# Reshaping a nanobody against a DUF1905 protein

The surface this nanobody comes to cover is a patch of β-strands with a loop beside it, where aromatic and aliphatic side chains lie among charged ones. It belongs to the target, a DUF1905 domain-containing protein from Archaeoglobus fulgidus.

Target sequence: MKIVKPGRIWYKRTKKGELIPEKLLVDLPRTLSGKYSSVHAEIVYHGGSLLREGTVWNEKTAEVYIPVSIAKEMPGDEVEAEIQANGGELKVRFVVR

Starting nanobody: QVQLQESGGGLVQAGGSLRLSCAASGSISRILQMGWYRQAPGKQRELVAVIAGSSTYDADSVKGRFTISRDNAKNTVYLQMDSLRPEDTAVYYCNALIRRGGLQDYWGQGTQVTVSS

Predicted structure:
């Protein structure tokens, strides 16, 4: 089962007031809500892709931290999330444009 | 032009509750996240809580006592403040991050919260 939804970038504010991309997130469809605690995420951006382990927060939001090393290479905030659930595994591919 | 209007501040006894509101209006295209910050006399402005979509973050100093929420239909964010303490006394500011070409950062004028012992 493969579901495509809009994702979001979560920004944090540093002590100096700077805004930094911190996390990618997507709300899970109701059929998957409450069934997972973790997610295997892939972050796809202009500079490449990488795999990271993420968490499912509040039983319904899959999220993954953006490595500091690539945060400045995020080209924008248009995020597409491809959600796949295969038995015991939840996978999300975040495409950032 | 975006305007953020805070309301709900005031004087309350320690242990009491207040609910702050922040309504966003004007040329709103895409709100990425909204949040509350506070600044006490003689201190730097600090993050209190942030909401983006259904995801929230609360600062450690208010975790379990303050709850951020929003009404998407009204472009309004709320801060429910329970179990208030004198150290929560501050001016509370609403913040919105909006995508309009570039990332733009808007602040309200602030609302005073005073917690007496």
């Amino acid at each position: 089962m493969k579901i495509v939804k809009p994702g979001r970038i979560w920004y944090k504010r540093t002590k100096k007031g700077e805004l930094i991309p911190e996390k990618l997130l997507v709300d899970l469809p109701r059929t998957l809500s409450g069934k997972y605690s973790s997610v295997h995420a892939e972050i796809v951006y202009h500079g490449g892709s990488l795999l990271r382990e993420g968490t499912v927060w509040n039983e319904k939001t899959a999220e993954v931290y953006i490595p500091v090393s690539i945060a400045k290479e995020m080209p924008g905030d248009e995020v597409e999330a491809e959600i796949q659930a295969n038995g015991g595994e939840l996978k999300v591919r975040f495409v950032v444009r | 032009q975006v305007q953020l209007q805070e309301s709900g501040g005031g004087l309350v006894q320690a242990g009491g509750s207040l609910r702050l509101s922040c309504a966003a209006s004007g040329s709103i295209s895409r709100i990425l996240q909204m949040g509350w910050y506070r600044q006490a006399p003689g201190k730097q402005r600090e993050l209190v809580a942030v909401i983006a979509g259904s995801s929230t973050y609360d600062a450690d100093s208010v975790k379990g006592r303050f709850t951020i929420s929003r009404d998407n239909a009204k472009n309004t964010v709320y801060l429910q403040m329970d179990s208030l303490r004198p150290e929560d006394t501050a001016v509370y500011y609403c913040n919105a991050l909006i995508r309009r070409g570039g990332l733009q950062d808007y602040w309200g004028q602030g609302t005073q919260v005073t917690v007496s012992s």

Residues are numbered sequentially along each chain, not by an antibody scheme, and CDR1, CDR2 and CDR3 are the nanobody's variable loops. Every verdict on binding, like every structure, comes from a computed prediction rather than a measurement. Each round makes one or two replacements in the baseline, the best design so far.

## Round 1: arginine 30 to methionine

The starting nanobody has no reliable placement on the target, so its CDR1 residue Arg30 has no contacts to read. Consider methionine here, which tends to leave predicted binding alone. The placement remains uncertain, offering no structural explanation, and the starting design stays the baseline.

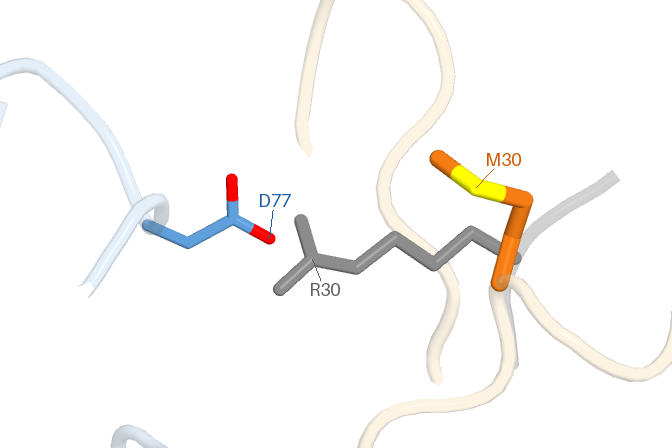
Arginine 30 to methionine near target Asp77, with the old side chain gray, the new one orange and target residues blue. The close-ups each come from a single predicted structure, whose polar contacts are dashed; a bond that most other predictions lack is treated as absent in the text.

## Round 2: serine 55 to histidine

Ser55, in CDR2, likewise has no dependable partners. Per the model, binding after the change to histidine moves sharply upward. The nanobody now settles into place, with His55 lying against target Trp10, Leu25 and Trp57 and hydrogen bonding to target Glu63. Its polar ring probably covers a hydrophobic patch that serine is too small to reach. His55 joins the baseline.

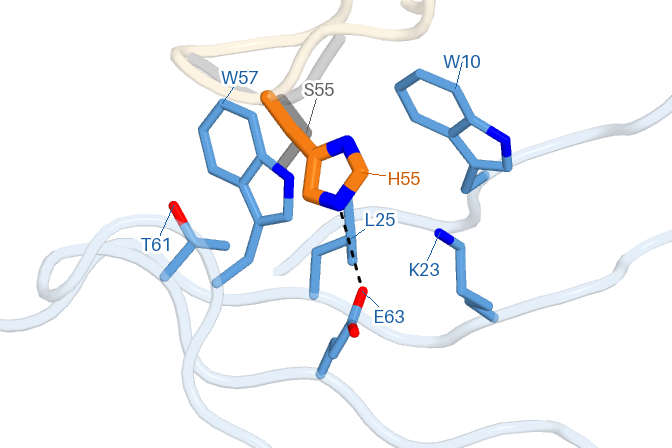
Serine 55 to histidine, with target Trp10, Leu25, Trp57 and Glu63.

## Round 3: aspartate 105 to tyrosine

Asp105, in CDR3, forms a salt bridge with target Arg13 and touches target Leu19. For predicted binding, tyrosine here is strongly detrimental. The model can no longer place the nanobody reliably, plausibly because a bulky neutral ring cannot supply the negative charge that complements the arginine. Asp105 stays.

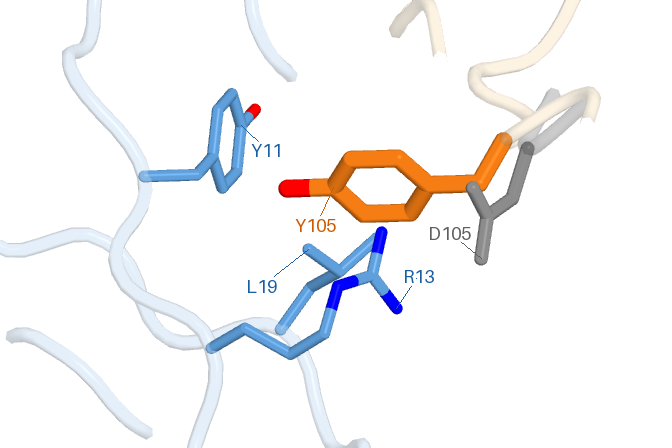
Aspartate 105 to tyrosine, overlaid on the earlier pose, with target Tyr11, Arg13 and Leu19.

## Round 4: glutamine 33 to leucine

Gln33, in CDR1, rests against target Tyr11 and hydrogen bonds to its backbone. In this model, leucine appears to leave the nanobody far worse at binding, without a settled position. Leucine is similar in size but its side chain cannot hydrogen bond, which suggests that the amide's link to the target strand matters. The baseline keeps Gln33.

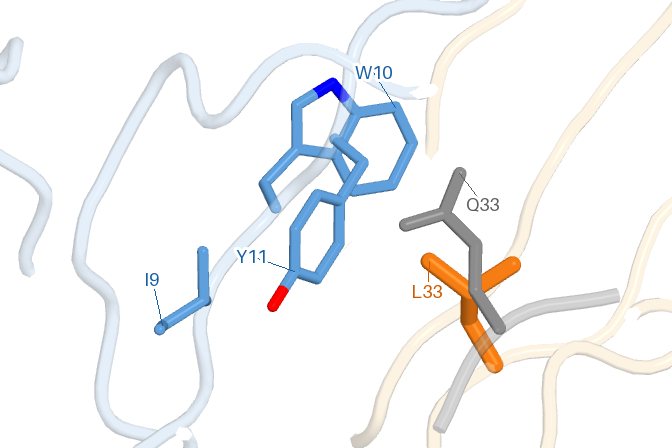
Glutamine 33 to leucine, with target Ile9, Trp10 and Tyr11.

## Round 5: leucine 103 to glycine

Leu103, in CDR3, also leans on target Tyr11. The glycine variant shows greatly reduced predicted binding, and its placement becomes uncertain. Glycine removes a hydrophobic contact and makes the backbone more flexible, and either could unsettle the loop. The replacement is dropped.

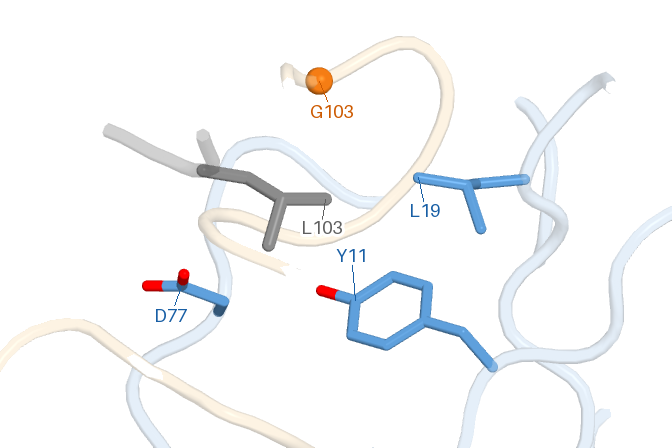
Leucine 103 to glycine, overlaid on the earlier pose, with target Tyr11, Leu19 and Asp77.

## Round 6: leucine 103 to phenylalanine

The nanobody's Leu103 again starts against target Tyr11. Consider phenylalanine, which tends to worsen predicted binding severely. The ring reaches both Tyr11 and Leu19 on the target, but nanobody Tyr37 loses its packing against target Arg13, and nanobody Asn95 its hydrogen bond to that residue. Accommodating a broad ring may shift the neighboring interface. Leu103 stays.

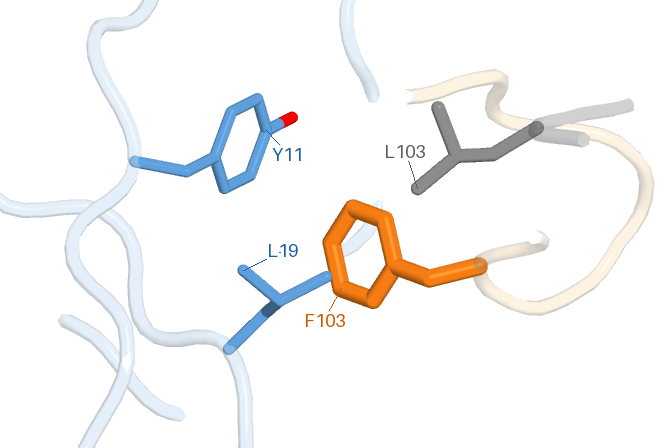
Leucine 103 to phenylalanine, with the old binder overlaid on the new pose beside target Tyr11 and Leu19.

## Round 7: histidine 55 to glutamine

His55, in CDR2, contacts target Trp10, Leu25 and Trp57 and hydrogen bonds to target Glu63. With glutamine, modelled binding moves steeply downward. Gln55 keeps all those partners, although nanobody Leu32 loses a backbone hydrogen bond to target Arg8. The local contacts do not explain the drop; perhaps a rigid ring suits the tryptophans better than a flexible amide. His55 is retained.

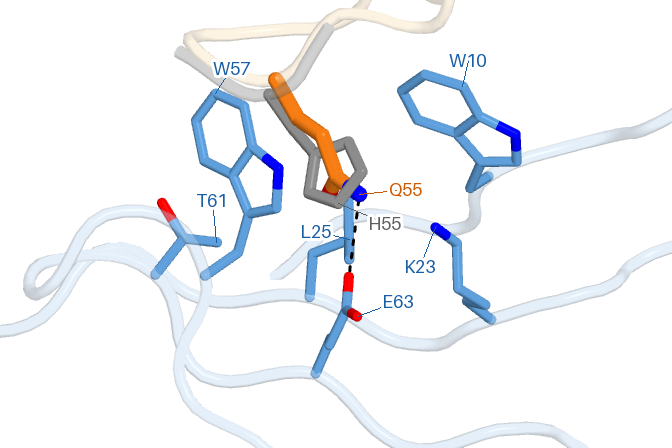
Histidine 55 to glutamine, with target Trp10, Leu25, Trp57 and Glu63.

## Round 8: isoleucine 31 to valine and glycine 53 to leucine

Ile31, in CDR1, only grazes target Arg8, while Gly53, in CDR2, brushes target Arg8 and Asp27. For predicted binding, the pair of replacements is beneficial.

Val31 remains peripheral, but Leu53 nestles against target Arg8, Leu25 and Val26, and nanobody Ser54 gains a backbone hydrogen bond to target Asp27. Leucine filling unused space is a plausible reason, though the two effects cannot be separated. Both replacements enter the baseline.

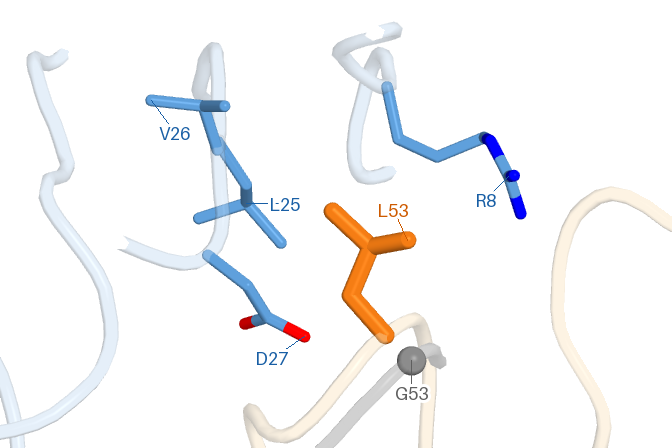
Glycine 53 to leucine, with target Arg8, Leu25, Val26 and Asp27.

## Round 9: valine 50 to tyrosine and leucine 53 to tryptophan

In CDR2, Val50 touches target Trp10, and Leu53 covers target Arg8, Leu25 and Val26. In this model, the two aromatic replacements appear to leave the nanobody much worse at binding. No trustworthy arrangement emerges. Either large ring, or both, may crowd the strands, and neither is kept.

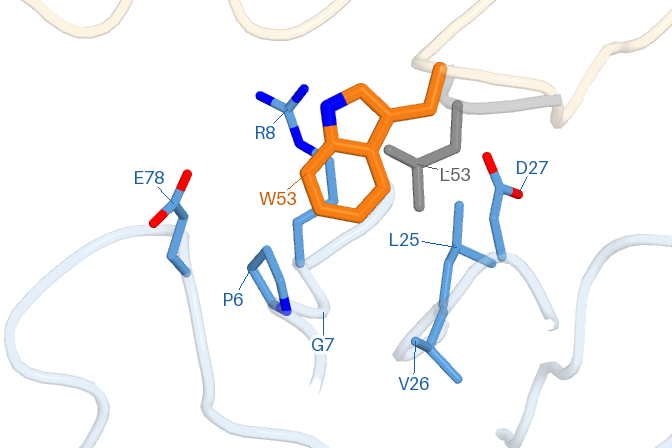
Leucine 53 to tryptophan, with target Arg8, Leu25, Val26 and Asp27.

## Round 10: arginine 99 to tyrosine

Arg99, in CDR3, lies against Asp77 in the target's loop and forms a salt bridge with it. The tyrosine variant shows improved predicted binding. Tyr99 touches the same aspartate and hydrogen bonds to it, while nanobody Asp105 and Trp107 regain contacts lost in round 8, with target Leu19 and Arg13 respectively. Removing the long, charged arginine may let CDR3 sit more comfortably. Tyr99 is carried forward.

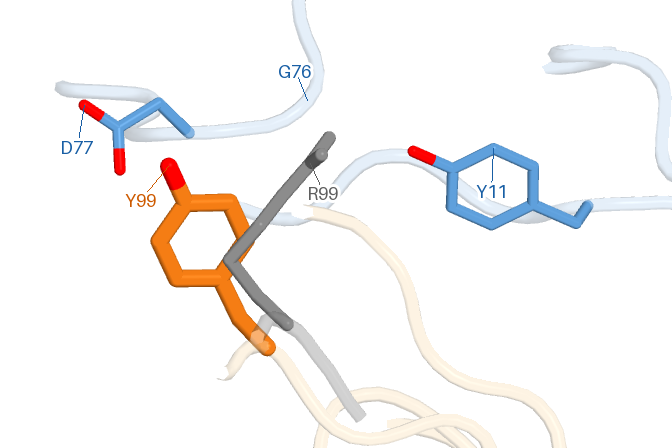
Arginine 99 to tyrosine, with target Tyr11, Gly76 and Asp77.

## Round 11: leucine 53 to tyrosine and histidine 55 to glycine

Nanobody Leu53 meets target Arg8, Leu25 and Val26. Nearby, His55 now touches target Trp10, Leu25, Trp57 and Thr61 and hydrogen bonds to target Lys23 and Glu63. Consider replacing them with tyrosine and glycine, which tends to worsen predicted binding greatly. The model loses its defined placement. Loss of the histidine ring, crowding by tyrosine or both could be responsible, and the baseline stands.

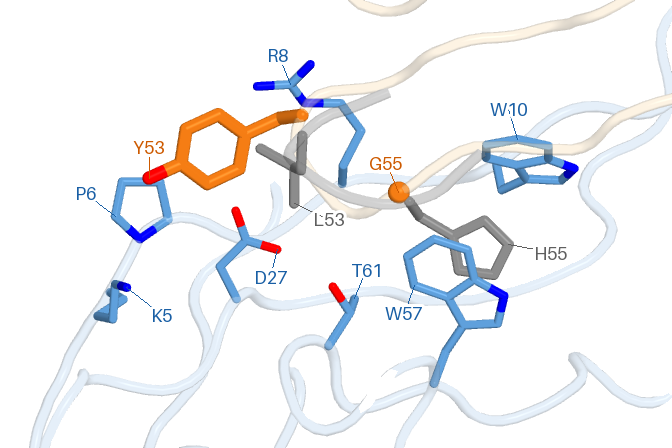
Leucine 53 to tyrosine and histidine 55 to glycine, overlaid on the earlier pose, with target Arg8, Trp10, Asp27 and Trp57.

## Round 12: aspartate 105 to glutamate

Nanobody Asp105 pairs with target Arg13 and touches target Leu19. Per the model, binding with glutamate moves neither appreciably up nor down. The salt bridge survives, although the Leu19 contact goes, as do the links from nanobody Asn95 and Trp107 to Arg13. Taken with round 3, this suggests that charge matters more than exact length. Asp105 remains.

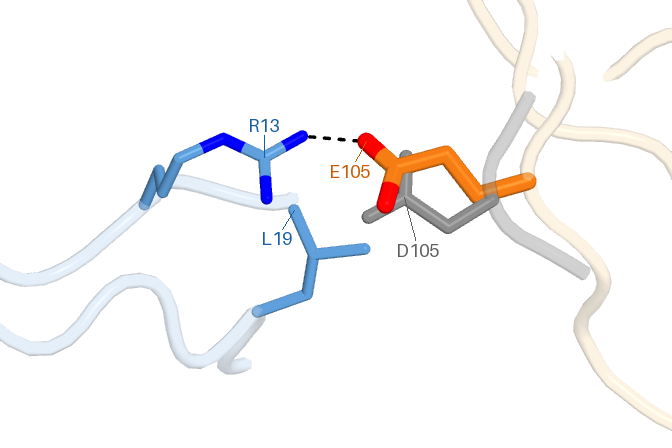
Aspartate 105 to glutamate, with target Arg13 and Leu19.

## Round 13: leucine 103 to proline

In the current baseline, Leu103 touches both Tyr11 and Leu19 of the target. For predicted binding, proline is about neutral. It keeps both partners, and the nanobody gains contacts with target Pro75 and Gly76 while losing some with target Arg13. A compact aliphatic ring apparently supplies enough hydrophobic surface. With no clear gain, Leu103 stays.

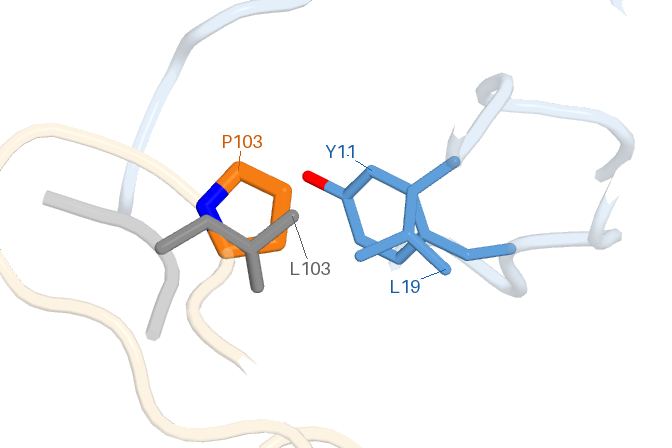
Leucine 103 to proline, with target Tyr11 and Leu19.

## Round 14: leucine 53 to isoleucine

Leu53, in CDR2, sits against target Arg8, Leu25 and Val26. In this model, its isomer isoleucine appears to leave the nanobody far worse at binding. Ile53 contacts target Leu25, Val26 and Asp27 but gives up Arg8, and nanobody Leu32 loses its backbone hydrogen bond to that arginine. Branching closer to the backbone probably spoils the fit, despite the similar size. Leu53 is retained.

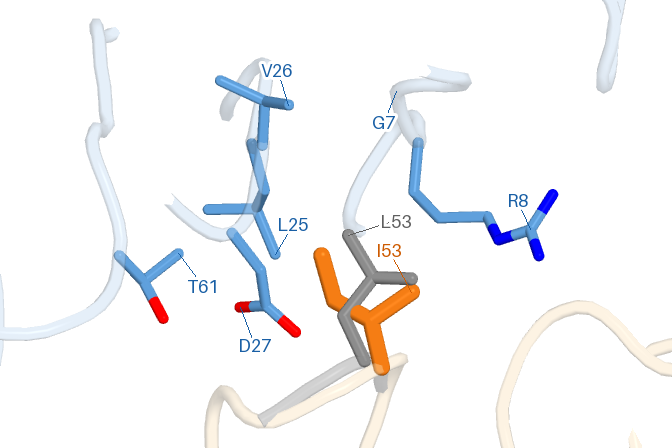
Leucine 53 to isoleucine, with target Arg8, Leu25, Val26 and Asp27.

## Round 15: leucine 53 to aspartate

The same nanobody leucine spans the target's charged Arg8 and nonpolar Leu25 and Val26. The aspartate variant shows reduced predicted binding. Asp53 forms a salt bridge with Arg8, but leaves the nonpolar pair and lies near the negative charge of target Asp27. Lost packing and repulsion likely outweigh the new attraction. The baseline is unchanged.

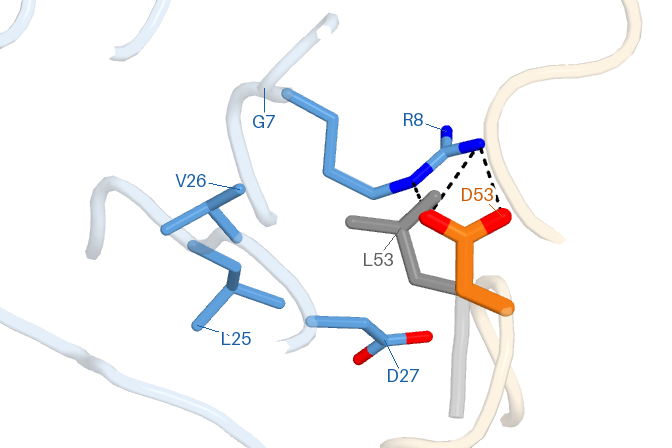
Leucine 53 to aspartate, with target Arg8, Leu25, Val26 and Asp27.

## Round 16: tyrosine 57 to asparagine and leucine 103 to isoleucine

Tyr57, in CDR2, touches target Trp10, and Leu103, in CDR3, touches target Tyr11 and Leu19. Consider asparagine and isoleucine in their places, which together tend to leave predicted binding alone. Asn57 still reaches the tryptophan, while Ile103 holds only Tyr11. Both may be tolerated because the target's aromatic rings stay in contact, though opposing effects could cancel. Neither is adopted.

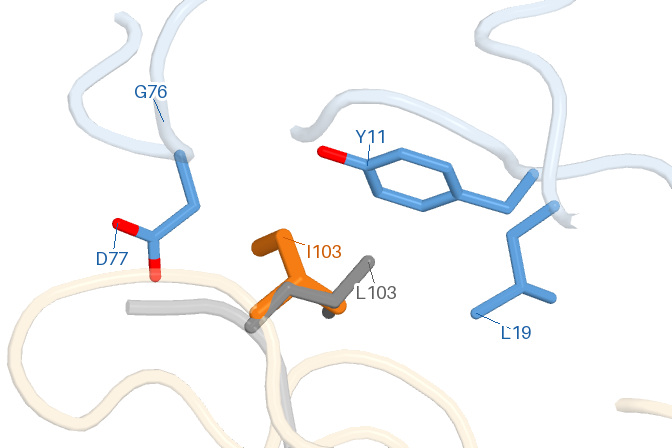
Leucine 103 to isoleucine, with target Tyr11 and Leu19.

## Round 17: valine 50 to histidine and threonine 56 to tyrosine

In CDR2, Val50 rests on target Trp10 and Thr56 on target Trp57. Per the model, binding after both replacements moves upward.

His50 and Tyr56 keep the same respective partners, while nanobody His55 loses its contact with target Thr61 and its hydrogen bond to target Glu63. The new rings may offer the tryptophans broader surfaces, but neither can be credited alone. Both join the baseline.

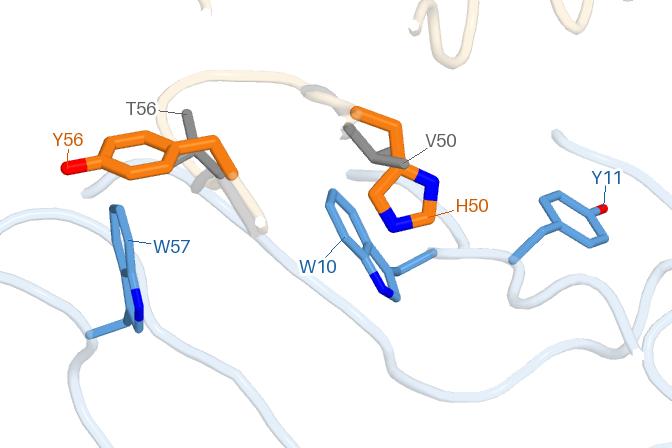
Valine 50 to histidine and threonine 56 to tyrosine, with target Trp10, Tyr11 and Trp57.

## Round 18: leucine 103 to tryptophan

Nanobody Leu103 still lies against target Tyr11 and Leu19. For predicted binding, tryptophan is detrimental. It touches the same residues, so the contacts alone do not explain the loss. As with phenylalanine, a rigid aromatic side chain may fit this spot poorly. Leu103 stays.

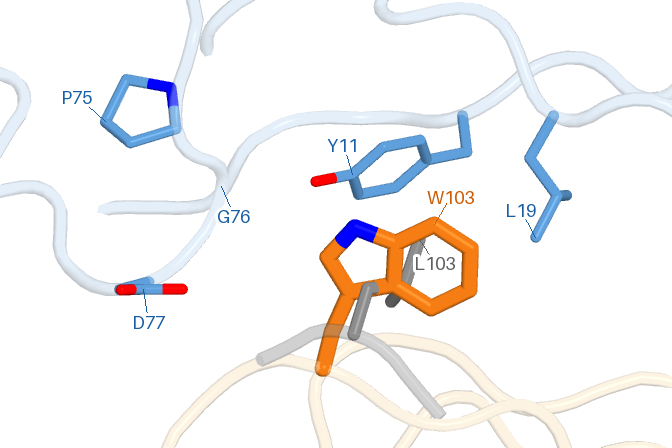
Leucine 103 to tryptophan, with target Tyr11, Leu19 and Pro75.

## Round 19: tyrosine 99 to glycine

Tyr99, in CDR3, now rests on target Asp77 without its earlier hydrogen bond. The glycine variant shows essentially unchanged predicted binding, although Gly99 scarcely reaches the aspartate. The gain in round 10 may therefore owe more to removing arginine than to adding tyrosine. The baseline keeps Tyr99.

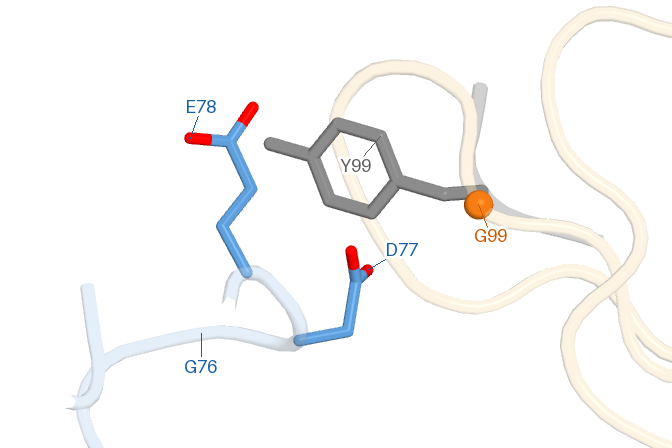
Tyrosine 99 to glycine, with target Gly76, Asp77 and Glu78.

## The resulting design

The best design overall is the baseline set in round 17. It carries Val31, His50, Leu53, His55, Tyr56 and Tyr99, has a confidently modelled interface, and is predicted to bind far better than the starting nanobody.

Final sequence: QVQLQESGGGLVQAGGSLRLSCAASGSISRVLQMGWYRQAPGKQRELVAHIALSHYYDADSVKGRFTISRDNAKNTVYLQMDSLRPEDTAVYYCNALIYRGGLQDYWGQGTQVTVSS

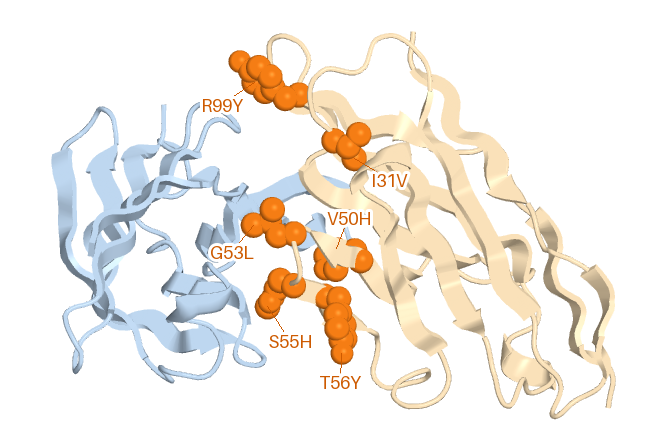
The final complex, with the target pale blue, the nanobody pale orange and the side chains that differ from the start as orange spheres.

## What this target wants from a binder

The predictions favor a CDR2 that presents rings to target Trp10 and Trp57. Histidine at nanobody position 55 has the clearest support, far outperforming serine and glutamine, while His50 and Tyr56 help as a pair. At position 53 they favor leucine, spanning target Arg8, Leu25 and Val26, over isoleucine or aspartate. Large aromatics there also fare poorly, though they appear only alongside other replacements.

Around target Tyr11 and Leu19, the predictions favor nanobody Gln33, which can hydrogen bond to the target backbone, and a moderately sized aliphatic residue at 103. Leucine or proline serves there, and probably isoleucine, whereas glycine, phenylalanine and tryptophan are disfavored. Opposite target Arg13 they favor either acid at position 105, with nanobody Tyr37, Asn95 and Trp107 also meeting that arginine in the final model. Trading these polar anchors for leucine at 33 or tyrosine at 105 carries a large predicted cost.

Finally, the predictions do not reward every salt bridge. Aspartate at nanobody position 53 and arginine at 99 each form one, yet an uncharged side chain is predicted to do better in both places.